# Designing a minibinder for a CarD-like/TRCF domain

A phenylalanine on one of the target's strands offers a greasy foothold in a site that also spans polar loops and charged helices. The target is a CarD-like/TRCF domain from Eubacteriales, and the binder is a 73-residue miniprotein. All structures and binding outcomes here are model predictions, not measurements.

Target sequence: MFRIGEHVMYRNIGICEVEAIGKIGFSSDKEKEYYTLRPLCATNNSRFYVPVGASASMRNIISRQEAYRYLAELESMQTKPFCAAKQTQLTAHYDELLTKYDVTDHLILFKELCQKEKKIKEDGKKFGQRESVYKNQVEKLLIDEFAYALDETPGASKERLYKALITC

Starting binder: DDEFKELAKKFYQKLADEDVYIDIDIEELKRFFKKIKEYNPDEFEFYLERKNNPLLFLEHFMNWMKKFEEEEQ

The binder lays a loop along the target's Arg47 to Tyr49, while its third and fourth helices cover the target's Arg11 to Ile13 and the helix bearing Arg130 and Val133. Each round edits the reference, meaning the best design so far.

## Round 1: E70D

Q: Glu70, in the binder's fourth helix, forms a salt bridge with the target's Lys140. What does E70D do?

A: Predicted binding is essentially unchanged, and the reference stays. The shorter Asp70 makes no lasting contact, so the bridge seems dispensable.

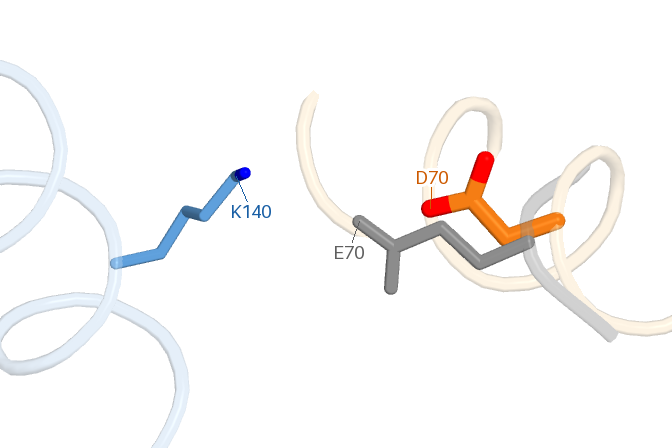
E70D beside Lys140, with the old side chain in gray, the new one in orange and the target in blue. Dashes in these pictures mark polar contacts in a single prediction; some don't hold up in repeat predictions, and the text doesn't count them.

## Round 2: N63S

Q: The binder's Asn63, also in the fourth helix, rests against the target's Gln137. How does N63S fare?

A: The prediction holds level, so the edit is dropped. Ser63 only grazes the target's Asn136, Gln137 and Lys140, and the binder's Lys66 loses its hold on Ile13 and Cys41. Asparagine apparently adds little here.

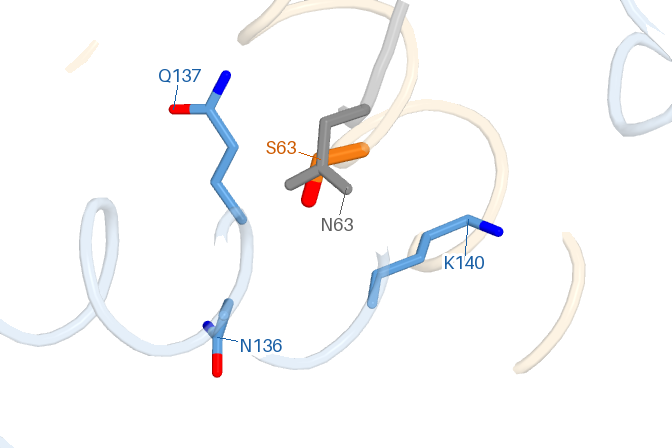
N63S with the target's Asn136, Gln137 and Lys140.

## Round 3: D19Y and R50I

Q: The binder's loop residue Asp19 pairs with the target's Lys32, hydrogen-bonds to Tyr34 and touches Pro51. Its third-helix Arg50 pairs with the target's Asp95 and hydrogen-bonds to Tyr134. What follows from D19Y with R50I?

A: A large predicted loss follows, and both are discarded. The binder can no longer be placed reliably. Each edit removes a salt bridge partner, but this round cannot divide the blame.

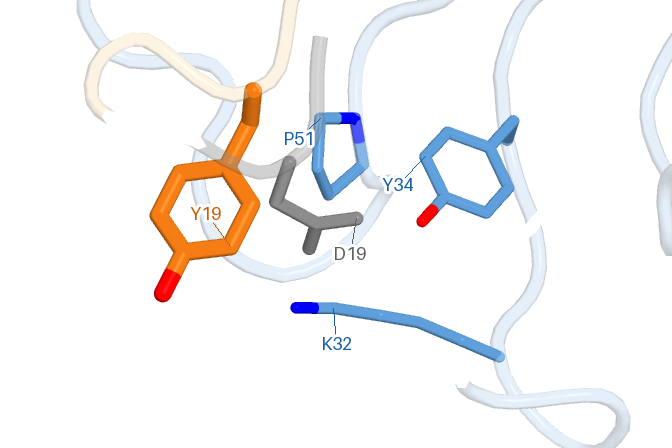
D19Y with the target's Lys32, Tyr34 and Pro51.

## Round 4: D19N

Q: D19N keeps the size of the binder's Asp19 but removes the charge facing the target's Lys32. What is the effect?

A: It brings a predicted loss and is rejected. The model is unsure where the binder sits. Asparagine can hydrogen-bond but cannot form a salt bridge, so charge is probably part of what this spot needs.

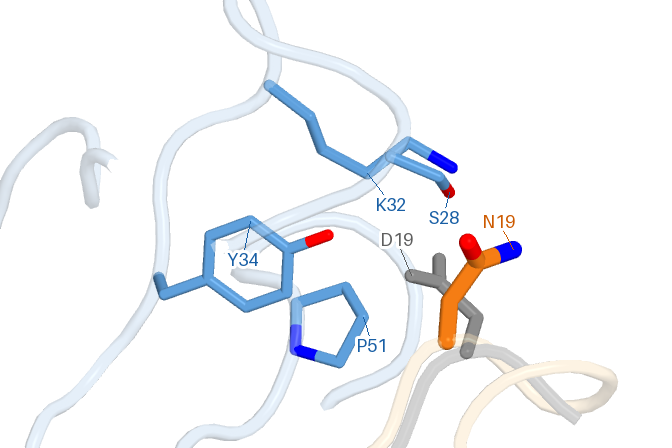
D19N with the target's Ser28, Lys32, Tyr34 and Pro51.

## Round 5: E49R

Q: Glu49, in the binder's third helix, forms a salt bridge with the target's Arg130. What happens when E49R reverses its charge?

A: No real change is predicted, and the reference stands. Arg49 finds no stable partner. Elsewhere, the binder's Asp23 adds contacts with the target's Ser46 and Arg47, while its His60 stops packing on Gln137. The bridge looks optional, perhaps because solvent weakens it.

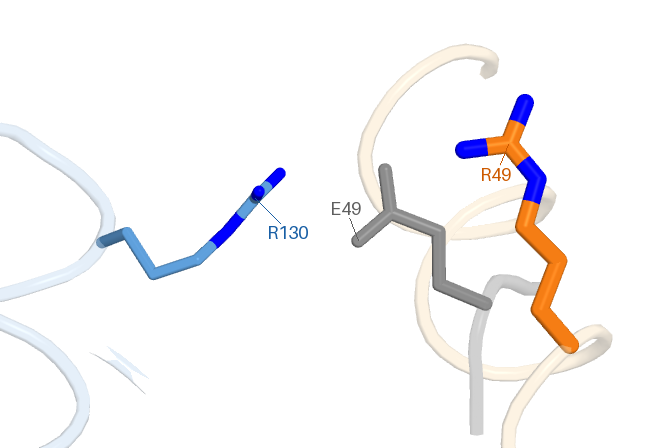
E49R with the target's Arg130.

## Round 6: D19E

Q: D19E lengthens the binder's acid that meets the target's Lys32, Tyr34 and Pro51. How does it compare?

A: The result is a predicted loss, so Asp19 remains. No dependable binding geometry emerges. Charge alone is evidently insufficient, and the extra methylene may carry the carboxylate past its partners.

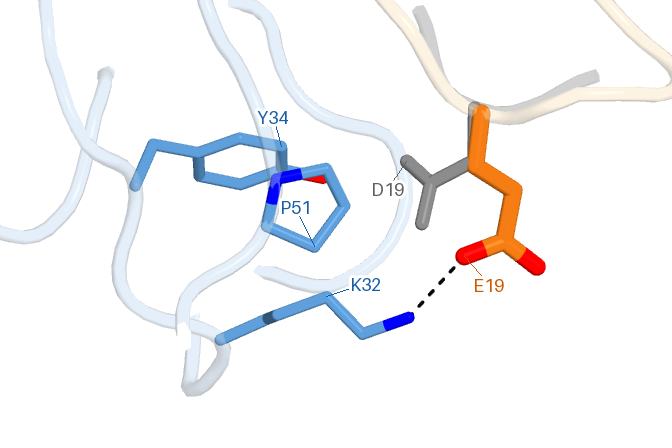
D19E with the target's Lys32, Tyr34 and Pro51.

## Round 7: D23S

Q: The binder's loop residue Asp23 shares a backbone hydrogen bond with the target's Arg47 and leans on Tyr49. What does D23S change?

A: The prediction is a tie, and the edit is not kept. Ser23 preserves both contacts, as might be expected when the hydrogen bond needs only main-chain atoms.

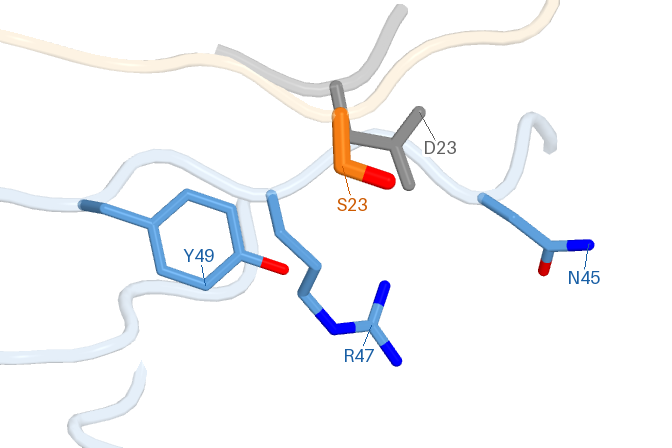
D23S with the target's Asn45, Arg47 and Tyr49.

## Round 8: D19A and F46M

Q: The binder's Asp19 engages the target's Lys32 and Tyr34, and its third-helix Phe46 lies against Arg130, Val133 and Tyr134. How do D19A and F46M do together?

A: They produce a large predicted loss, and neither survives. The modelled placement becomes unreliable. Losing the carboxylate probably hurts, as in round 4, but the cost of giving up the aromatic ring cannot be separated out.

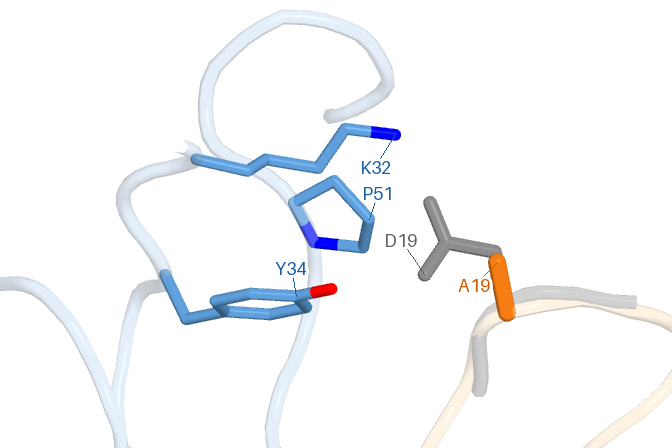
D19A with the target's Lys32, Tyr34 and Pro51.

## Round 9: E28S

Q: Glu28, in the binder's second helix, just brushes the target's Asn44. What comes of E28S?

A: Neither gain nor loss is predicted, and the reference is retained. Ser28 has no persistent contact, consistent with a position on the fringe of the interface.

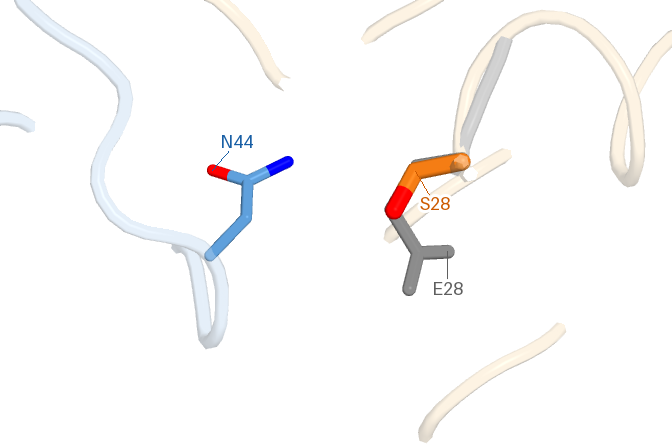
E28S with the target's Asn44.

## Round 10: E59K

Q: The binder's fourth-helix Glu59 pairs with the target's Arg11, hydrogen-bonds to Asn12 and Tyr101, touches Ile13 and bonds through its backbone to Gln137. What does E59K do?

A: A predicted loss rules it out. The complex is too uncertain to show new contacts. Lysine would bring positive charge near the target's Arg11 and cannot accept hydrogen bonds as a carboxylate does, which may explain the result.

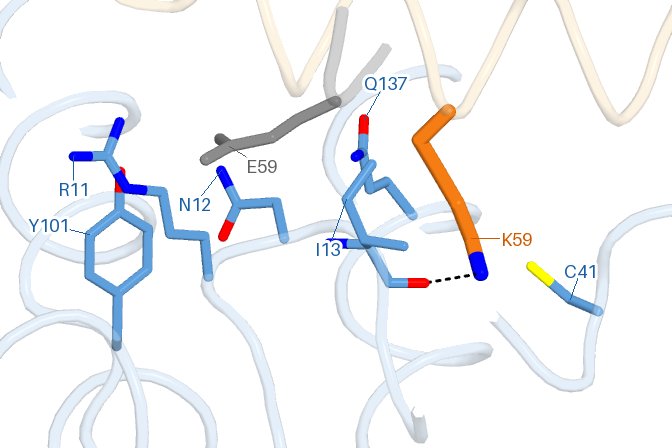
E59K with the target's Arg11, Asn12, Ile13 and Tyr101 among the surrounding residues.

## Round 11: L55F

Q: Leu55, in the binder's fourth helix, sits against the target's Arg11. How does L55F fare?

A: It yields a predicted gain and becomes the reference. Phe55 still covers Arg11, and its backbone hydrogen-bonds to the target's Asn12. The binder's Leu56 now meets Asp95, although its Arg50 loses the bond to Tyr134 and its Glu59 slips off Ile13. A flat ring plausibly covers arginine better than a branched chain does.

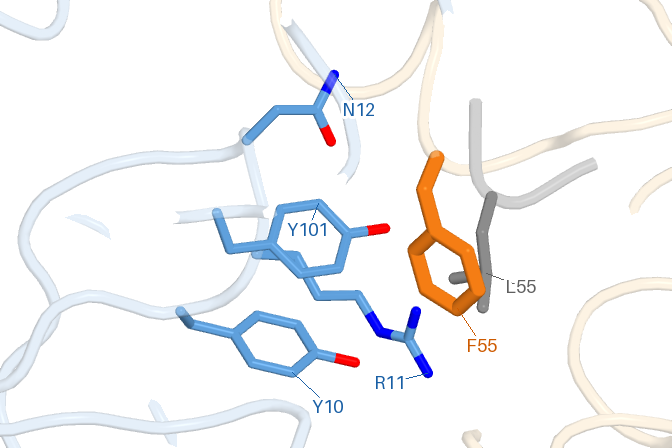
L55F with the target's Tyr10, Arg11, Asn12 and Tyr101.

## Round 12: F55A

Q: The binder's Phe55 lies on the target's Arg11, with a backbone bond to Asn12. What is the effect of F55A?

A: The model predicts a loss, so Phe55 stays. Ala55 scarcely reaches the target's Arg11 and Tyr101, suggesting that a methyl group offers too little nonpolar surface.

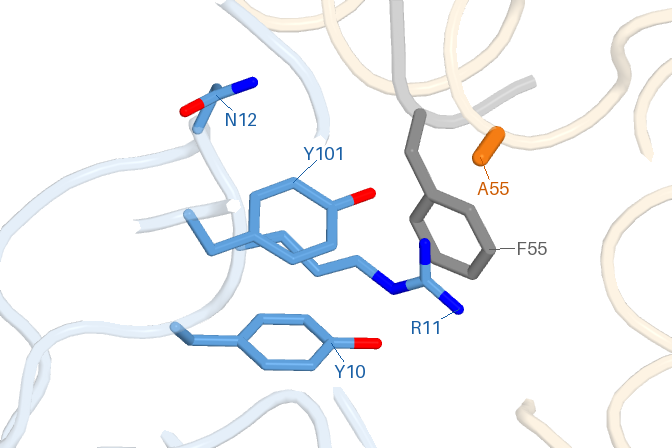
F55A with the target's Tyr10, Arg11, Asn12 and Tyr101.

## Round 13: D19Y

Q: The binder's Asp19 still meets the target's Lys32, Tyr34 and Pro51. What does D19Y do alone?

A: The predicted loss is large, and the edit is discarded. No trustworthy placement is found. A bulky neutral ring probably supplies neither the charge nor the fit. This edit could account for round 3 by itself, leaving the effect of R50I unknown.

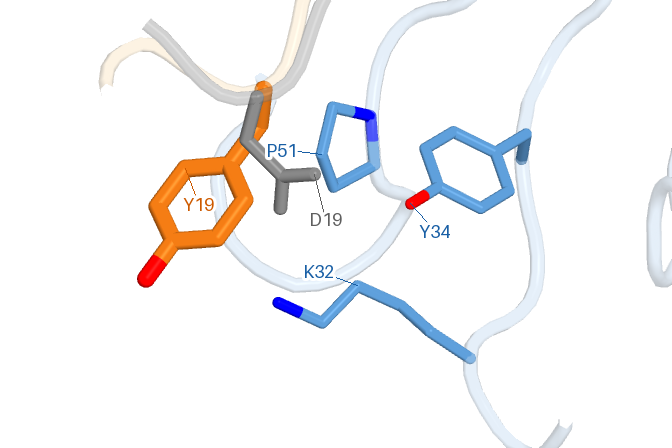
D19Y with the target's Lys32, Tyr34 and Pro51.

## Round 14: D23S and N63F

Q: The binder's Asp23 contacts the target's Arg47 and Tyr49, while its Asn63 now only skims Lys140. What happens with D23S and N63F?

A: Together they give a predicted gain, and both enter the reference. Ser23 keeps the backbone pairing, packs against the target's Arg47 and hydrogen-bonds to the backbones of Asn45 and Arg47. Phe63 spreads over the target's Val133, Asn136 and Gln137. The binder's Glu43 takes over the Arg130 bridge from Glu49, and its Phe46 reaches Thr91.

Since D23S was neutral earlier, the ring's added coverage is a tempting explanation, but N63F is never tested alone.

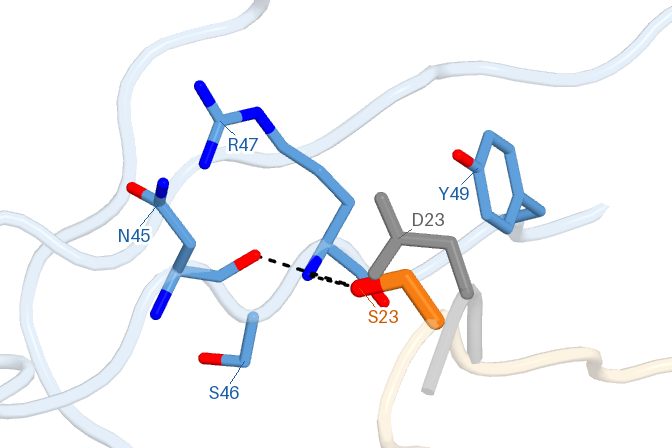
D23S with the target's Asn45, Ser46, Arg47 and Tyr49.

## Round 15: F55Y

Q: F55Y adds a hydroxyl to the binder's ring that rests on the target's Arg11. How does it compare?

A: A large predicted loss keeps Phe55 in place. Tyr55 still lies on Arg11, so the contacts do not explain the drop. Possibly the hydroxyl is crowded or lacks a hydrogen-bond partner.

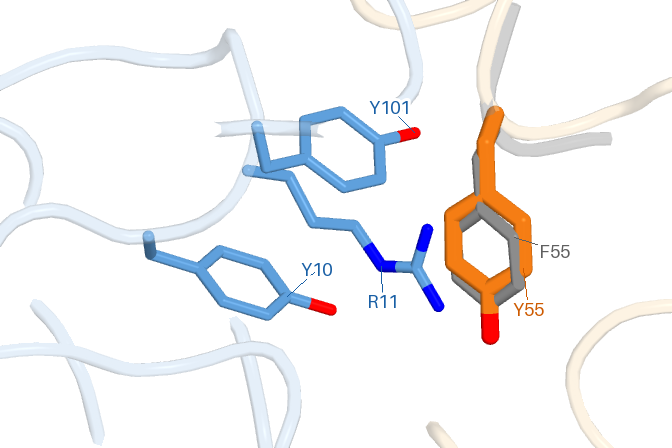
F55Y with the target's Tyr10, Arg11 and Tyr101.

## Round 16: H60R

Q: His60, in the binder's fourth helix, makes only glancing contact with the target's Gln137. What does H60R bring?

A: It brings a predicted gain and is carried forward. Arg60 packs against the target's Val133. The binder's Glu43 also settles on Val133, handing the Arg130 bridge back to Glu49. Arg60 makes no salt bridge with the target, so the benefit may come from the reach of its long side chain.

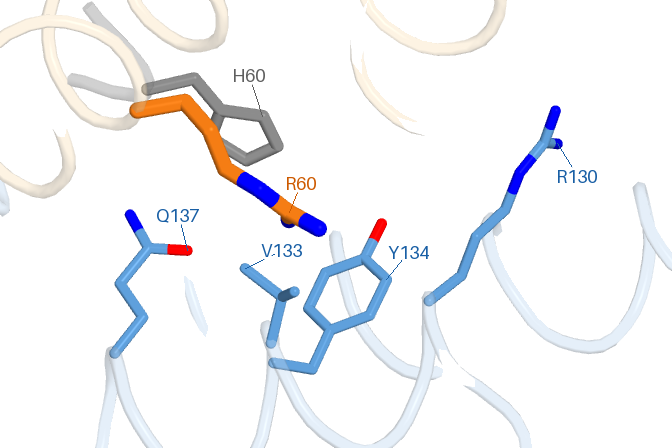
H60R with the target's Arg130, Val133, Tyr134 and Gln137.

## Round 17: E43N and M65L

Q: The binder's third-helix Glu43 rests on the target's Val133, while its fourth-helix Met65 has no regular target contact. How do E43N and M65L fare?

A: The pair shows a large predicted loss and is dropped. Asn43 trades Val133 for a hydrogen bond to the target's Gln129, Leu65 grazes Asn44, and the binder's Tyr21 loses touch with the target's Ile24. Weaker coverage of Val133 or altered packing within the binder could be responsible, and neither edit is isolated.

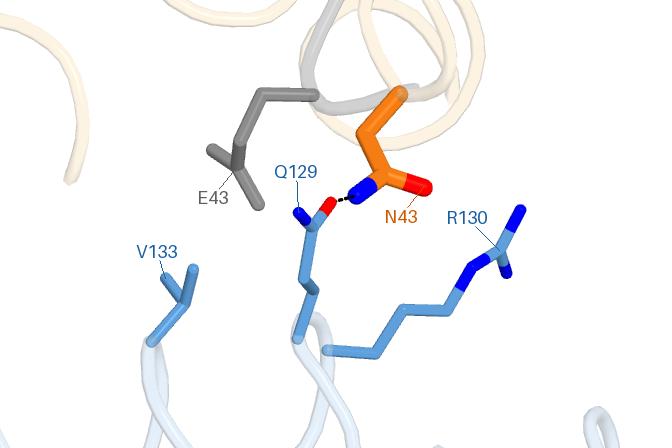
E43N with the target's Gln129, Arg130 and Val133.

## Round 18: I24N and L58M

Q: The binder's loop residue Ile24 touches the target's Ser46, and its fourth-helix Leu58 sits against Ile13 and Phe48. What follows from I24N with L58M?

A: The prediction comes out about even, leaving the reference as it is. Asn24 adds a hydrogen bond to the target's Ser46, and Met58 keeps the old contacts while reaching Tyr10. These additions may simply be offset by the costs of burying a polar group and ordering a flexible chain.

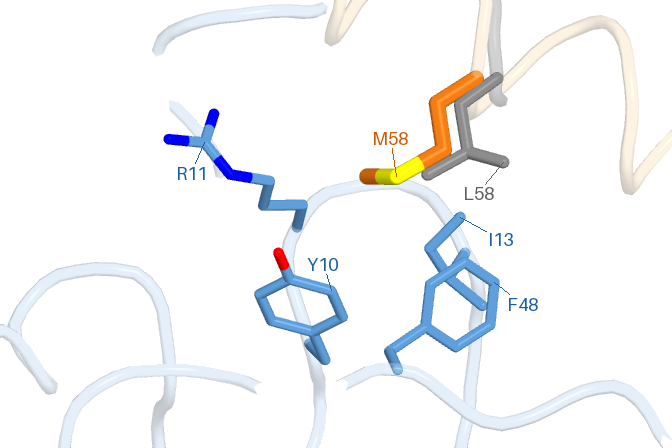
L58M with the target's Tyr10, Arg11, Ile13 and Phe48.

## The resulting design

The best design is the reference from round 16, carrying D23S, L55F, H60R and N63F. It shows a large predicted gain over the start, and its interface is modelled with confidence.

Final binder: DDEFKELAKKFYQKLADEDVYISIDIEELKRFFKKIKEYNPDEFEFYLERKNNPFLFLERFMFWMKKFEEEEQ

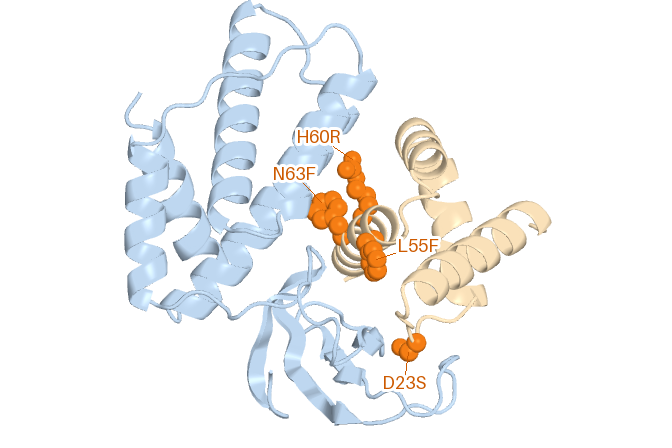
The final complex, with the target in pale blue, the binder in pale orange and side chains that differ from the start as orange spheres.

## What this target wants

The predictions favor two acidic anchors on the binder: Asp19 facing the target's Lys32 and Tyr34, and Glu59 facing Asn12 and Tyr101. Neutral or longer replacements at 19, and lysine at 59, are best avoided. By contrast, the salt bridges from binder positions 49 and 70 appear expendable.

They also favor phenylalanine at binder position 55, over the target's Arg11, where alanine seems too small and tyrosine is poorly tolerated. Around the target's Val133, they prefer long or broad side chains: Arg60, and Phe63 as tested together with Ser23. The binder's Glu43, Phe46 and Arg50 are prudent to keep, though each was changed only alongside another edit.

The rest of the modelled interface relies on the binder's Tyr21 and Ser23 pairing with the target's backbone at Tyr49 and Arg47, and on its nonpolar Ile22, Leu58 and Met62 enclosing the target's Phe48. Tyr21, Ile22 and Met62 were never edited, so their importance is inferred from their contacts alone.